Designing a minibinder against a Neoptera receptor ligand binding region protein

Target, a receptor ligand binding region domain-containing protein from Neoptera (possibly one domain of it): MGSTVGRLFSRQCEGTLVLKEYEYLPKRKSNRIVSILGLFELSVGDAPRADGVSELAAARLAVEHVNKRGLLPGYRLHLITNDTKCDPGVGVDRFFHALYTERDSRMVMLLGTACSEVTESIAKIVPYWNIVQVS

Starting binder, 87 residues: MSSKKNLKILEEIIEKLANKLDKIEDPEEKKAIYVFLKMLFRSLAFEPGFSEEEKKVVIEAAKNDDFYPLKNYPRLRKYVKFFEKLQ

Folding the sequences together gives this model.
């Protein structure tokens, strides 16, 4: 619901019934959604990585509180999470998969990983993906 | 292009969260937001407009939890005050 045809008068579940009022679209917008791709090293082989799991938990809690408390007026954070296994091939694969599956989201930024090999691999491809990030 | 707009958004979010962190009373929440803030700051290393030296100092500052060295880099020195007040 929302941006251009957003109903000035009521919440989504109330609908509704507005013949001419929906043509009156205020210029006000909902919070801008900031989609963040979080690349976390959550596992090695079949085992969890404690540091990465801890970072994911912190990121999820932070995003929840930022949105709930309105700490960023005008923004709403959306965290997309992926396990890189600290493996550059996995990291690149998950990066592209996330961009494709979340292509309707305006992917704005990455969370930098603690794993240098993944960081380096992703950094090499980010410039070629400017077009996707622009859309 | 898109990188410039995204960089502006990233920088704005870092600044706004850093300015509000002092007012967060819950220690677990404060710690989680601080860790998240460092992850956001670390993401500057993905920006193609930053030199390799700037990217390196970003990574080192986040790793060492010591942001004072950023004062020597014009585009990064604004982050010194953001992080030092949180430490």
């Amino acid at each position: 619901m929302g941006s251009t045809v957003g109903r000035l008068f009521s919440r989504q579940c109330e609908g509704t019934l507005v013949l001419k009022e929906y043509e009156y679209l205020p210029k006000r917008k909902s919070n801008r959604i900031v989609s963040i791709l979080g690349l976390f090293e959550l596992s090695v082989g079949d085992a969890p990585r404690a540091d990465g799991v801890s970072e994911l938990a912190a990121a999820r809690l932070a995003v929840e509180h930022v949105n709930k408390r309105g700490l960023l007026p005008g923004y709403r954070l959306h965290l997309i999470t992926n396990d890189t296994k600290c493996d550059p091939g996995v990291g690149v694969d998950r990066f592209f998969h996330a961009l494709y599956t979340e292509r309707d989201s305006r992917m704005v930024m990455l969370l930098g990983t603690a794993c240098s090999e993944v960081t380096e691999s992703i950094a090499k491809i980010v410039p070629y993906w400017n077009i996707v990030q622009v859309s | 292009m898109s990188s410039k707009k995204n960089l502006k958004i990233l920088e704005e979010i870092i600044e706004k969260l850093a300015n509000k962190l002092d007012k967060i009373e819950d220690p677990e929440e404060k710690k989680a937001i601080y860790v998240f803030l460092k992850m956001l700051f670390r993401s500057l290393a993905f920006e193609p407009g930053f030199s390799e030296e700037e990217k390196k100092v970003v990574i080192e500052a986040a790793k060492n939890d010591d942001f004072y060295p950023l004062k020597n880099y014009p585009r990064l020195r604004k982050y010194v005050k953001f992080f030092e007040k949180l430490q």

The site is largely nonpolar. Binder helix 1 lies against target L71, L72, Y75 and M109. Helix 2 runs along the target helix bearing A58 and A62, past L111 and G112 toward I122, and forms salt bridges with target E55 and R69. All structures and binding outcomes here are computational estimates, and none has been measured. Each step mutates the baseline, the best design so far.

Step 1. Binder I13, in helix 1, touches target L72. What does I13W do? Result: It is predicted to stabilize the complex and becomes the baseline. W13 keeps L72 and reaches target V34, I36, Y75, L77 and M109, so the broad indole probably fills a hydrophobic pocket that isoleucine only borders. Binder I59 also gains contact with target S116.

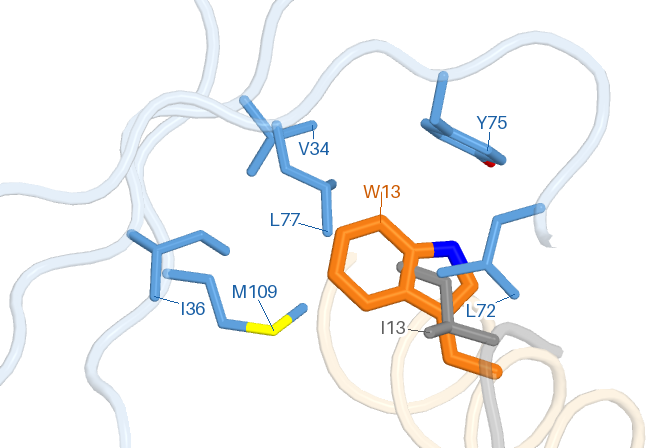
Close-up of I13W with target V34, I36, L72, Y75, L77 and M109, showing the old side chain in gray, the new one in orange and target residues in blue. In every panel, a dashed line is a polar contact in that particular model; the description keeps to bonds found in a majority of the models.

Step 2. In helix 2, binder E28 grazes target L61, while M39 packs against target F40, E55, A59 and L111. How does E28K/M39L fare? Result: The pair is predicted to destabilize the complex greatly, leaving no reliable pose. Branched leucine may fit poorly where flexible methionine lies, though the charge reversal could also contribute.

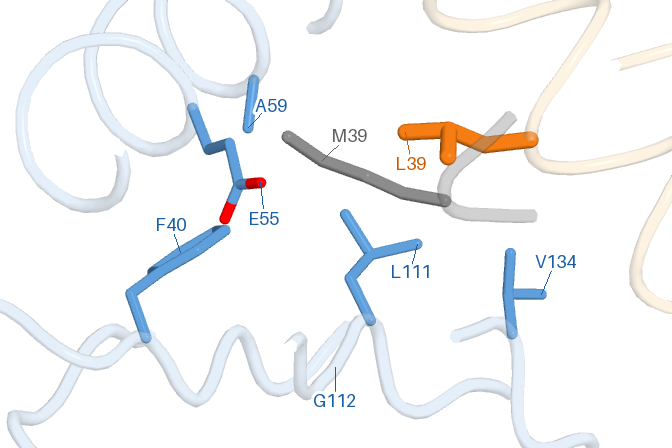
M39L with target F40, E55, A59, L111, G112 and V134.

Step 3. Binder E29 touches target H65 and forms a salt bridge with R69, and binder F36 sits against target A62, V63, L77 and L111. What follows from E29G/F36E? Result: Strong destabilization is predicted, and the binder cannot be placed with confidence. Glycine cannot form the salt bridge, and glutamate would bury a charge among nonpolar groups. Either could be responsible.

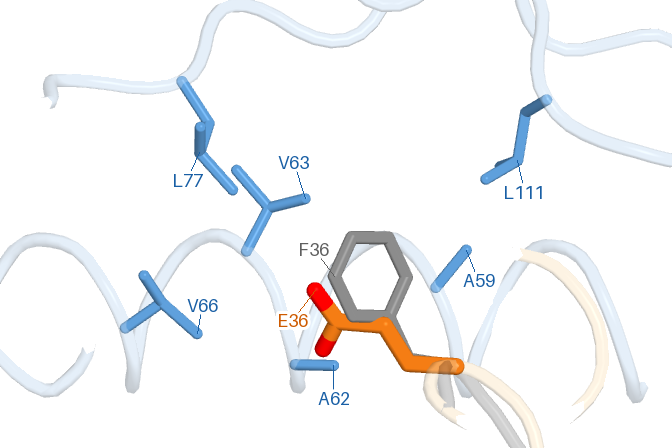
F36E laid onto the earlier pose, with target A59, A62, V63, V66, L77 and L111.

Step 4. Binder I9, a turn from W13, rests on target Y75. What is the effect of I9S? Result: This mutation alone is predicted to destabilize the complex severely, with no dependable pose. Small, polar serine probably cannot cover the tyrosine ring, and it also favors a helix less.

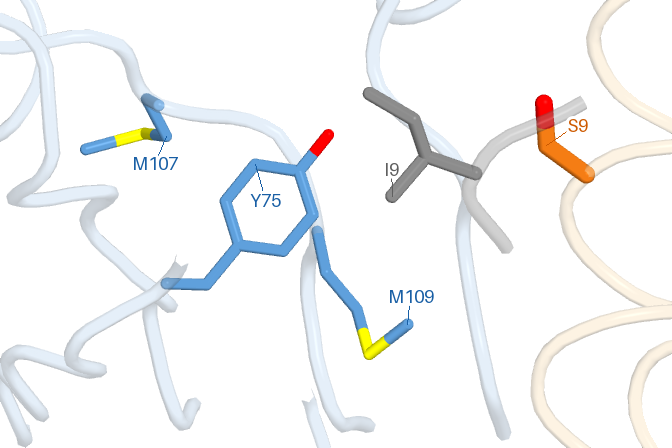
I9S with target Y75, M107 and M109.

Step 5. Binder L17, in helix 1, lies against the target loop residues L71 and L72. How does L17R compare? Result: The complex is predicted to be far less stable, and its arrangement is uncertain. A charged side chain is probably a poor partner for these leucines.

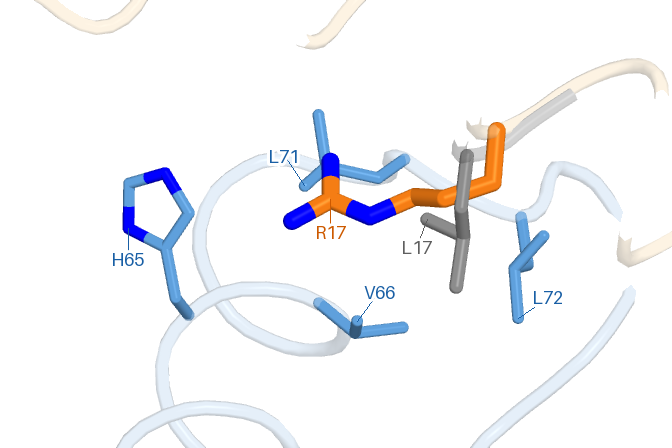
L17R laid onto the earlier pose, with target H65, V66, L71 and L72.

Step 6. Binder W13 contacts target V34, I36, L72, Y75, L77 and M109. What happens with W13L? Result: A large loss of stability is predicted. Leucine retains L72, Y75 and M109 but misses V34, I36 and L77, and a new hydrogen bond from binder E12 to target Y75 does not compensate. With isoleucine also trailing tryptophan, this pocket seems to need size as well as hydrophobicity.

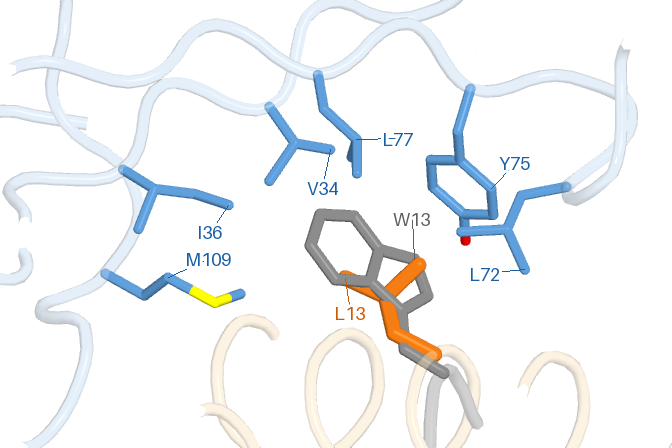
W13L with target V34, I36, L72, Y75, L77 and M109.

Step 7. Binder L10 touches target M109, and binder S43 hydrogen-bonds to the backbone of target L110 and G112. What does L10I/S43E do? Result: Together they are predicted to destabilize the complex sharply, and no trustworthy pose emerges. Glutamate may be too large and charged to sit so near the target backbone, but the altered branching at position 10 is not tested separately.

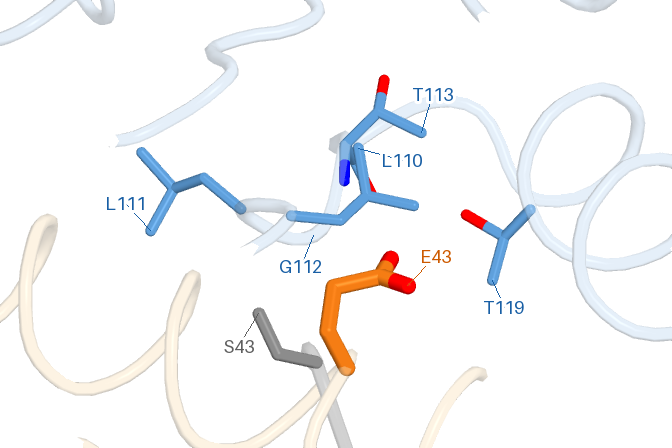
S43E laid onto the earlier pose, with target L110, L111, G112, T113 and T119.

Step 8. Binder S3, near the start of helix 1, has no consistent target contact. What comes of S3L? Result: Predicted stability is essentially unchanged, so the baseline stays. Leucine reaches target V126 and N130, but contacts at this edge of the site apparently add little.

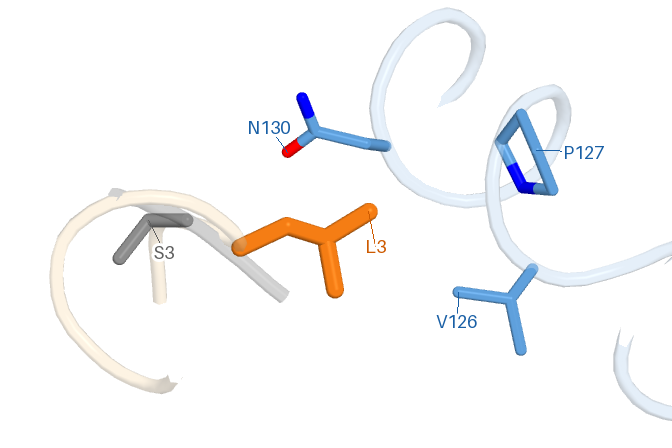
S3L with target V126, P127 and N130.

Step 9. Binder M1 touches target L99 and hydrogen-bonds through its backbone to Q133, while binder A32, in helix 2, faces target A58 and L61. How does M1F/A32R fare? Result: It is predicted to destabilize the complex substantially. F1 finds no lasting contact, R32 keeps only L61, and binder K20 and R42 lose hydrogen bonds to the backbone of target L71 and T113, respectively. Arginine may crowd the closely packed helices, although its effect is not isolated.

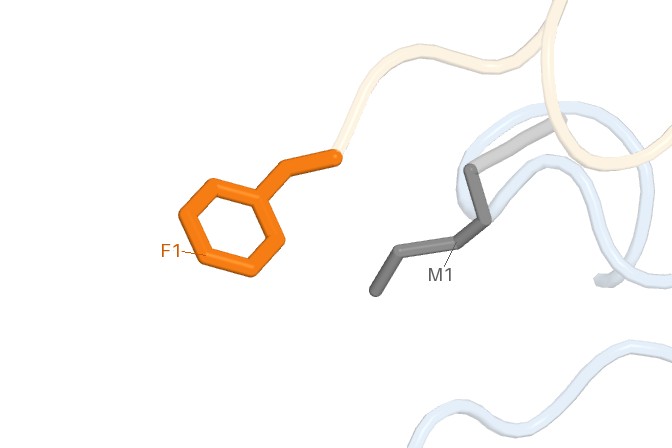
M1F, with the old binder laid onto the new pose and no target residue close enough to draw.

Step 10. Binder M1 again starts against target L99 and Q133. What does M1A do? Result: The complex is predicted to be about as stable as before, and the baseline stays. Alanine loses these contacts, which therefore seem dispensable. That casts more suspicion on A32R in step 9, without clearing phenylalanine.

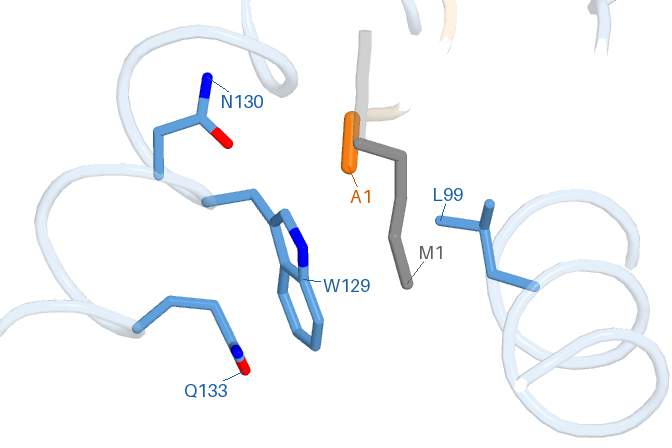
M1A with target L99, W129, N130 and Q133.

Step 11. Binder I9 contacts target Y75, and binder A32 contacts target A58 and L61. What follows from I9F/A32G? Result: The prediction is a much less stable complex with no well-defined pose. Phenylalanine may not fit in place of isoleucine, while glycine removes a packing methyl group and can loosen a helix. Their effects cannot be separated.

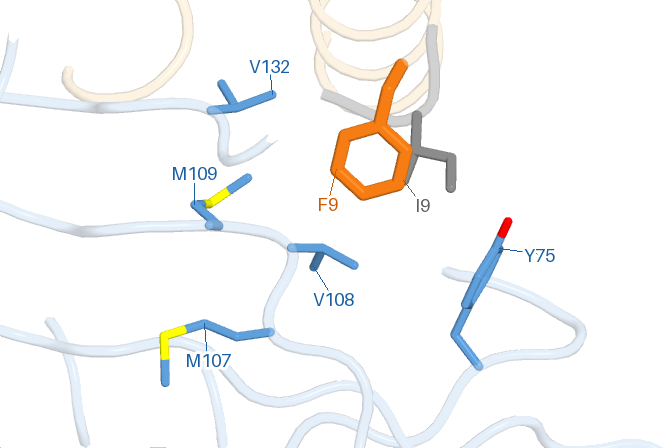
I9F with target Y75, M107, V108, M109 and V132.

Step 12. In helix 3, binder I59 packs against target S116 and T119, and K63 just brushes S116. How does I59R/K63Q compare? Result: It is predicted to destabilize the complex considerably. Neither new residue stays in contact with the target. Losing the compact isoleucine is a plausible cause, though K63Q may share the blame.

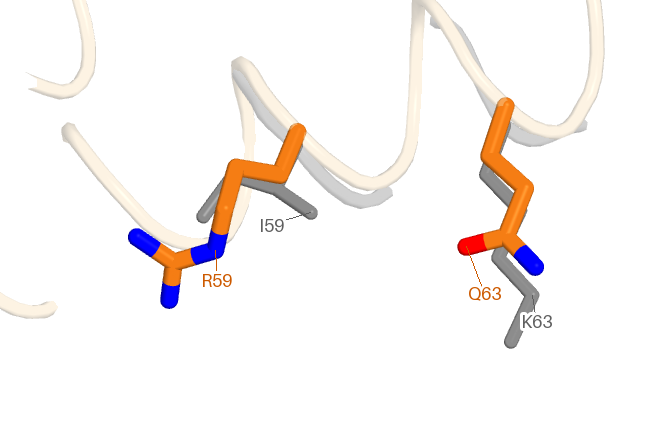
I59R/K63Q, with the old binder laid onto the new pose and no target residue close enough to draw.

Step 13. Binder N6, in helix 1, hydrogen-bonds to the backbone of target V108, while E52, in helix 3, has no regular target contact. What does N6R/E52K do? Result: The pair is predicted to stabilize the complex and joins I13W in the baseline. R6 trades the hydrogen bond for packing on target M109, binder M1 settles against target M107 and M109, and K52 makes no sustained contact. Better coverage of M109 may help, as may the added positive charge, but neither mutation can be credited alone.

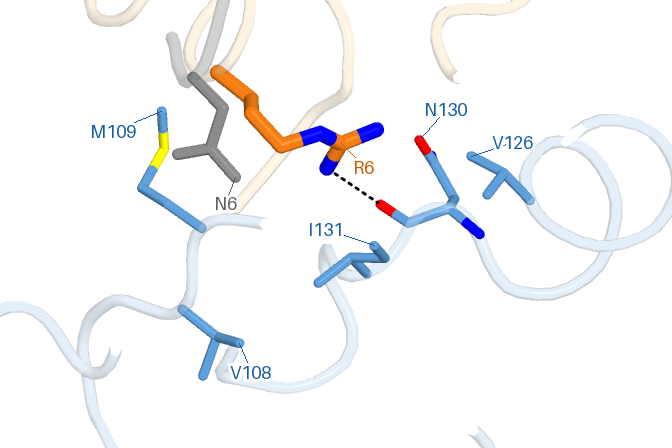
N6R with target V108, M109, V126, N130 and I131.

Step 14. In helix 2, binder V35 touches target A58, and F46 lies against target L110, G112, T119 and I122. What happens with V35P/F46L? Result: A steep fall in stability is predicted, without a credible pose. Proline tends to break a helix and leucine covers less surface than phenylalanine, so either change could be the cause.

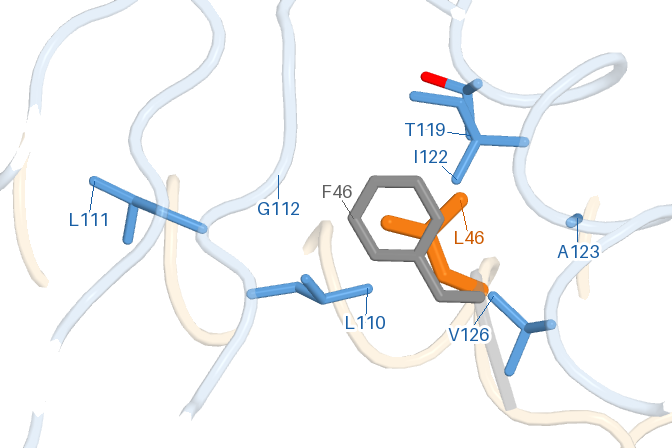
F46L laid onto the earlier pose, with target L110, L111, G112, T119, I122, A123 and V126.

Step 15. Binder I59 sits on target S116 and T119. What is the effect of I59Y? Result: It is predicted to destabilize the complex greatly, leaving the binder's placement in doubt. Taken with step 12, this suggests that the position suits a compact nonpolar residue better than a long or bulky one.

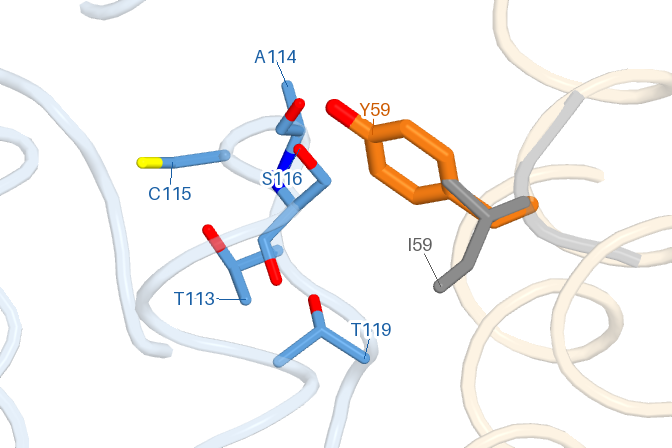
I59Y laid onto the earlier pose, with target T113, A114, C115, S116 and T119.

Step 16. Binder L10, in helix 1, packs against target M109. How does L10Y fare? Result: Predicted stability drops sharply. The binder adopts a different pose, with Y10 against target A58. The larger, hydroxyl-bearing ring probably cannot be accommodated in the original arrangement.

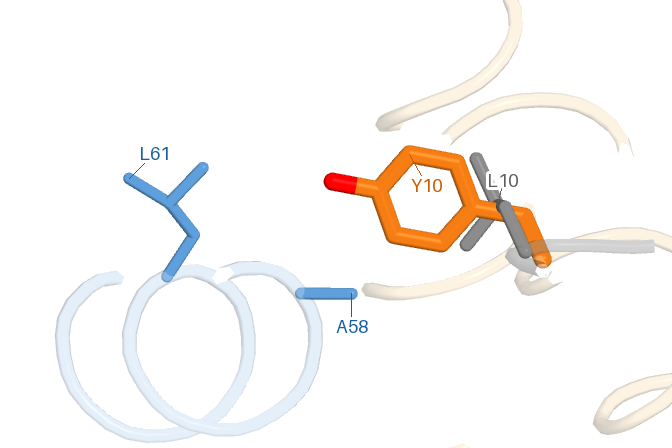
L10Y with target A58 and L61, with the old binder laid onto the new pose.

The best design is the step 13 baseline, I13W/N6R/E52K. Its interface is modelled with confidence, and it is predicted to form a far more stable complex than the starting binder.

Final binder: MSSKKRLKILEEWIEKLANKLDKIEDPEEKKAIYVFLKMLFRSLAFEPGFSKEEKKVVIEAAKNDDFYPLKNYPRLRKYVKFFEKLQ

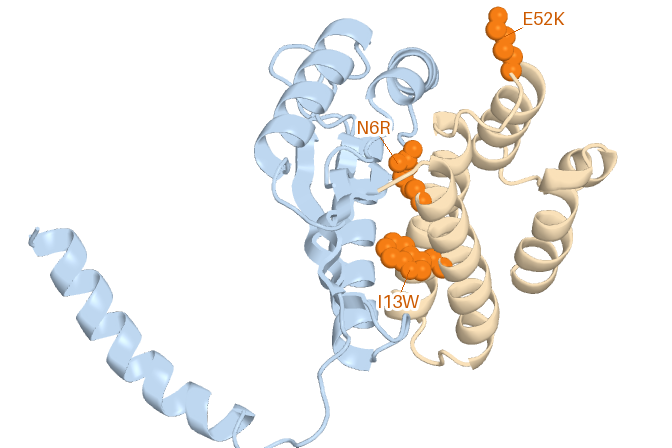
The whole final complex, with the target in pale blue, the binder in pale orange and side chains that differ from the start as orange spheres.

On helix 1, the predictions favor tryptophan at binder position 13, in the pocket formed by target V34, L72, Y75, L77 and M109. Around it they favor aliphatic residues: I9 on target Y75, L10 on target M109 and L17 on target L71 and L72. Binder R6 and K52 are supported only as a pair, while positions 1 and 3 appear to matter little.

On helix 2, the favored design keeps small A32 facing target A58 and L61, nonpolar F36, M39 and F46 against the hydrophobic surface, and small, polar S43 at the target backbone. Binder E29 and R42 complement target R69 and E55. These preferences are less certain, because helix 2 is only mutated in combinations and R42 is never varied. On helix 3, compact I59 suits target S116 and T119.

The predictions argue against a smaller residue at binder position 13, polar or charged ones at 9 and 17, and tyrosine at 10 or 59. More tentatively, they disfavor buried charge, bulk at 32 or 43, and glycine or proline within helix 2.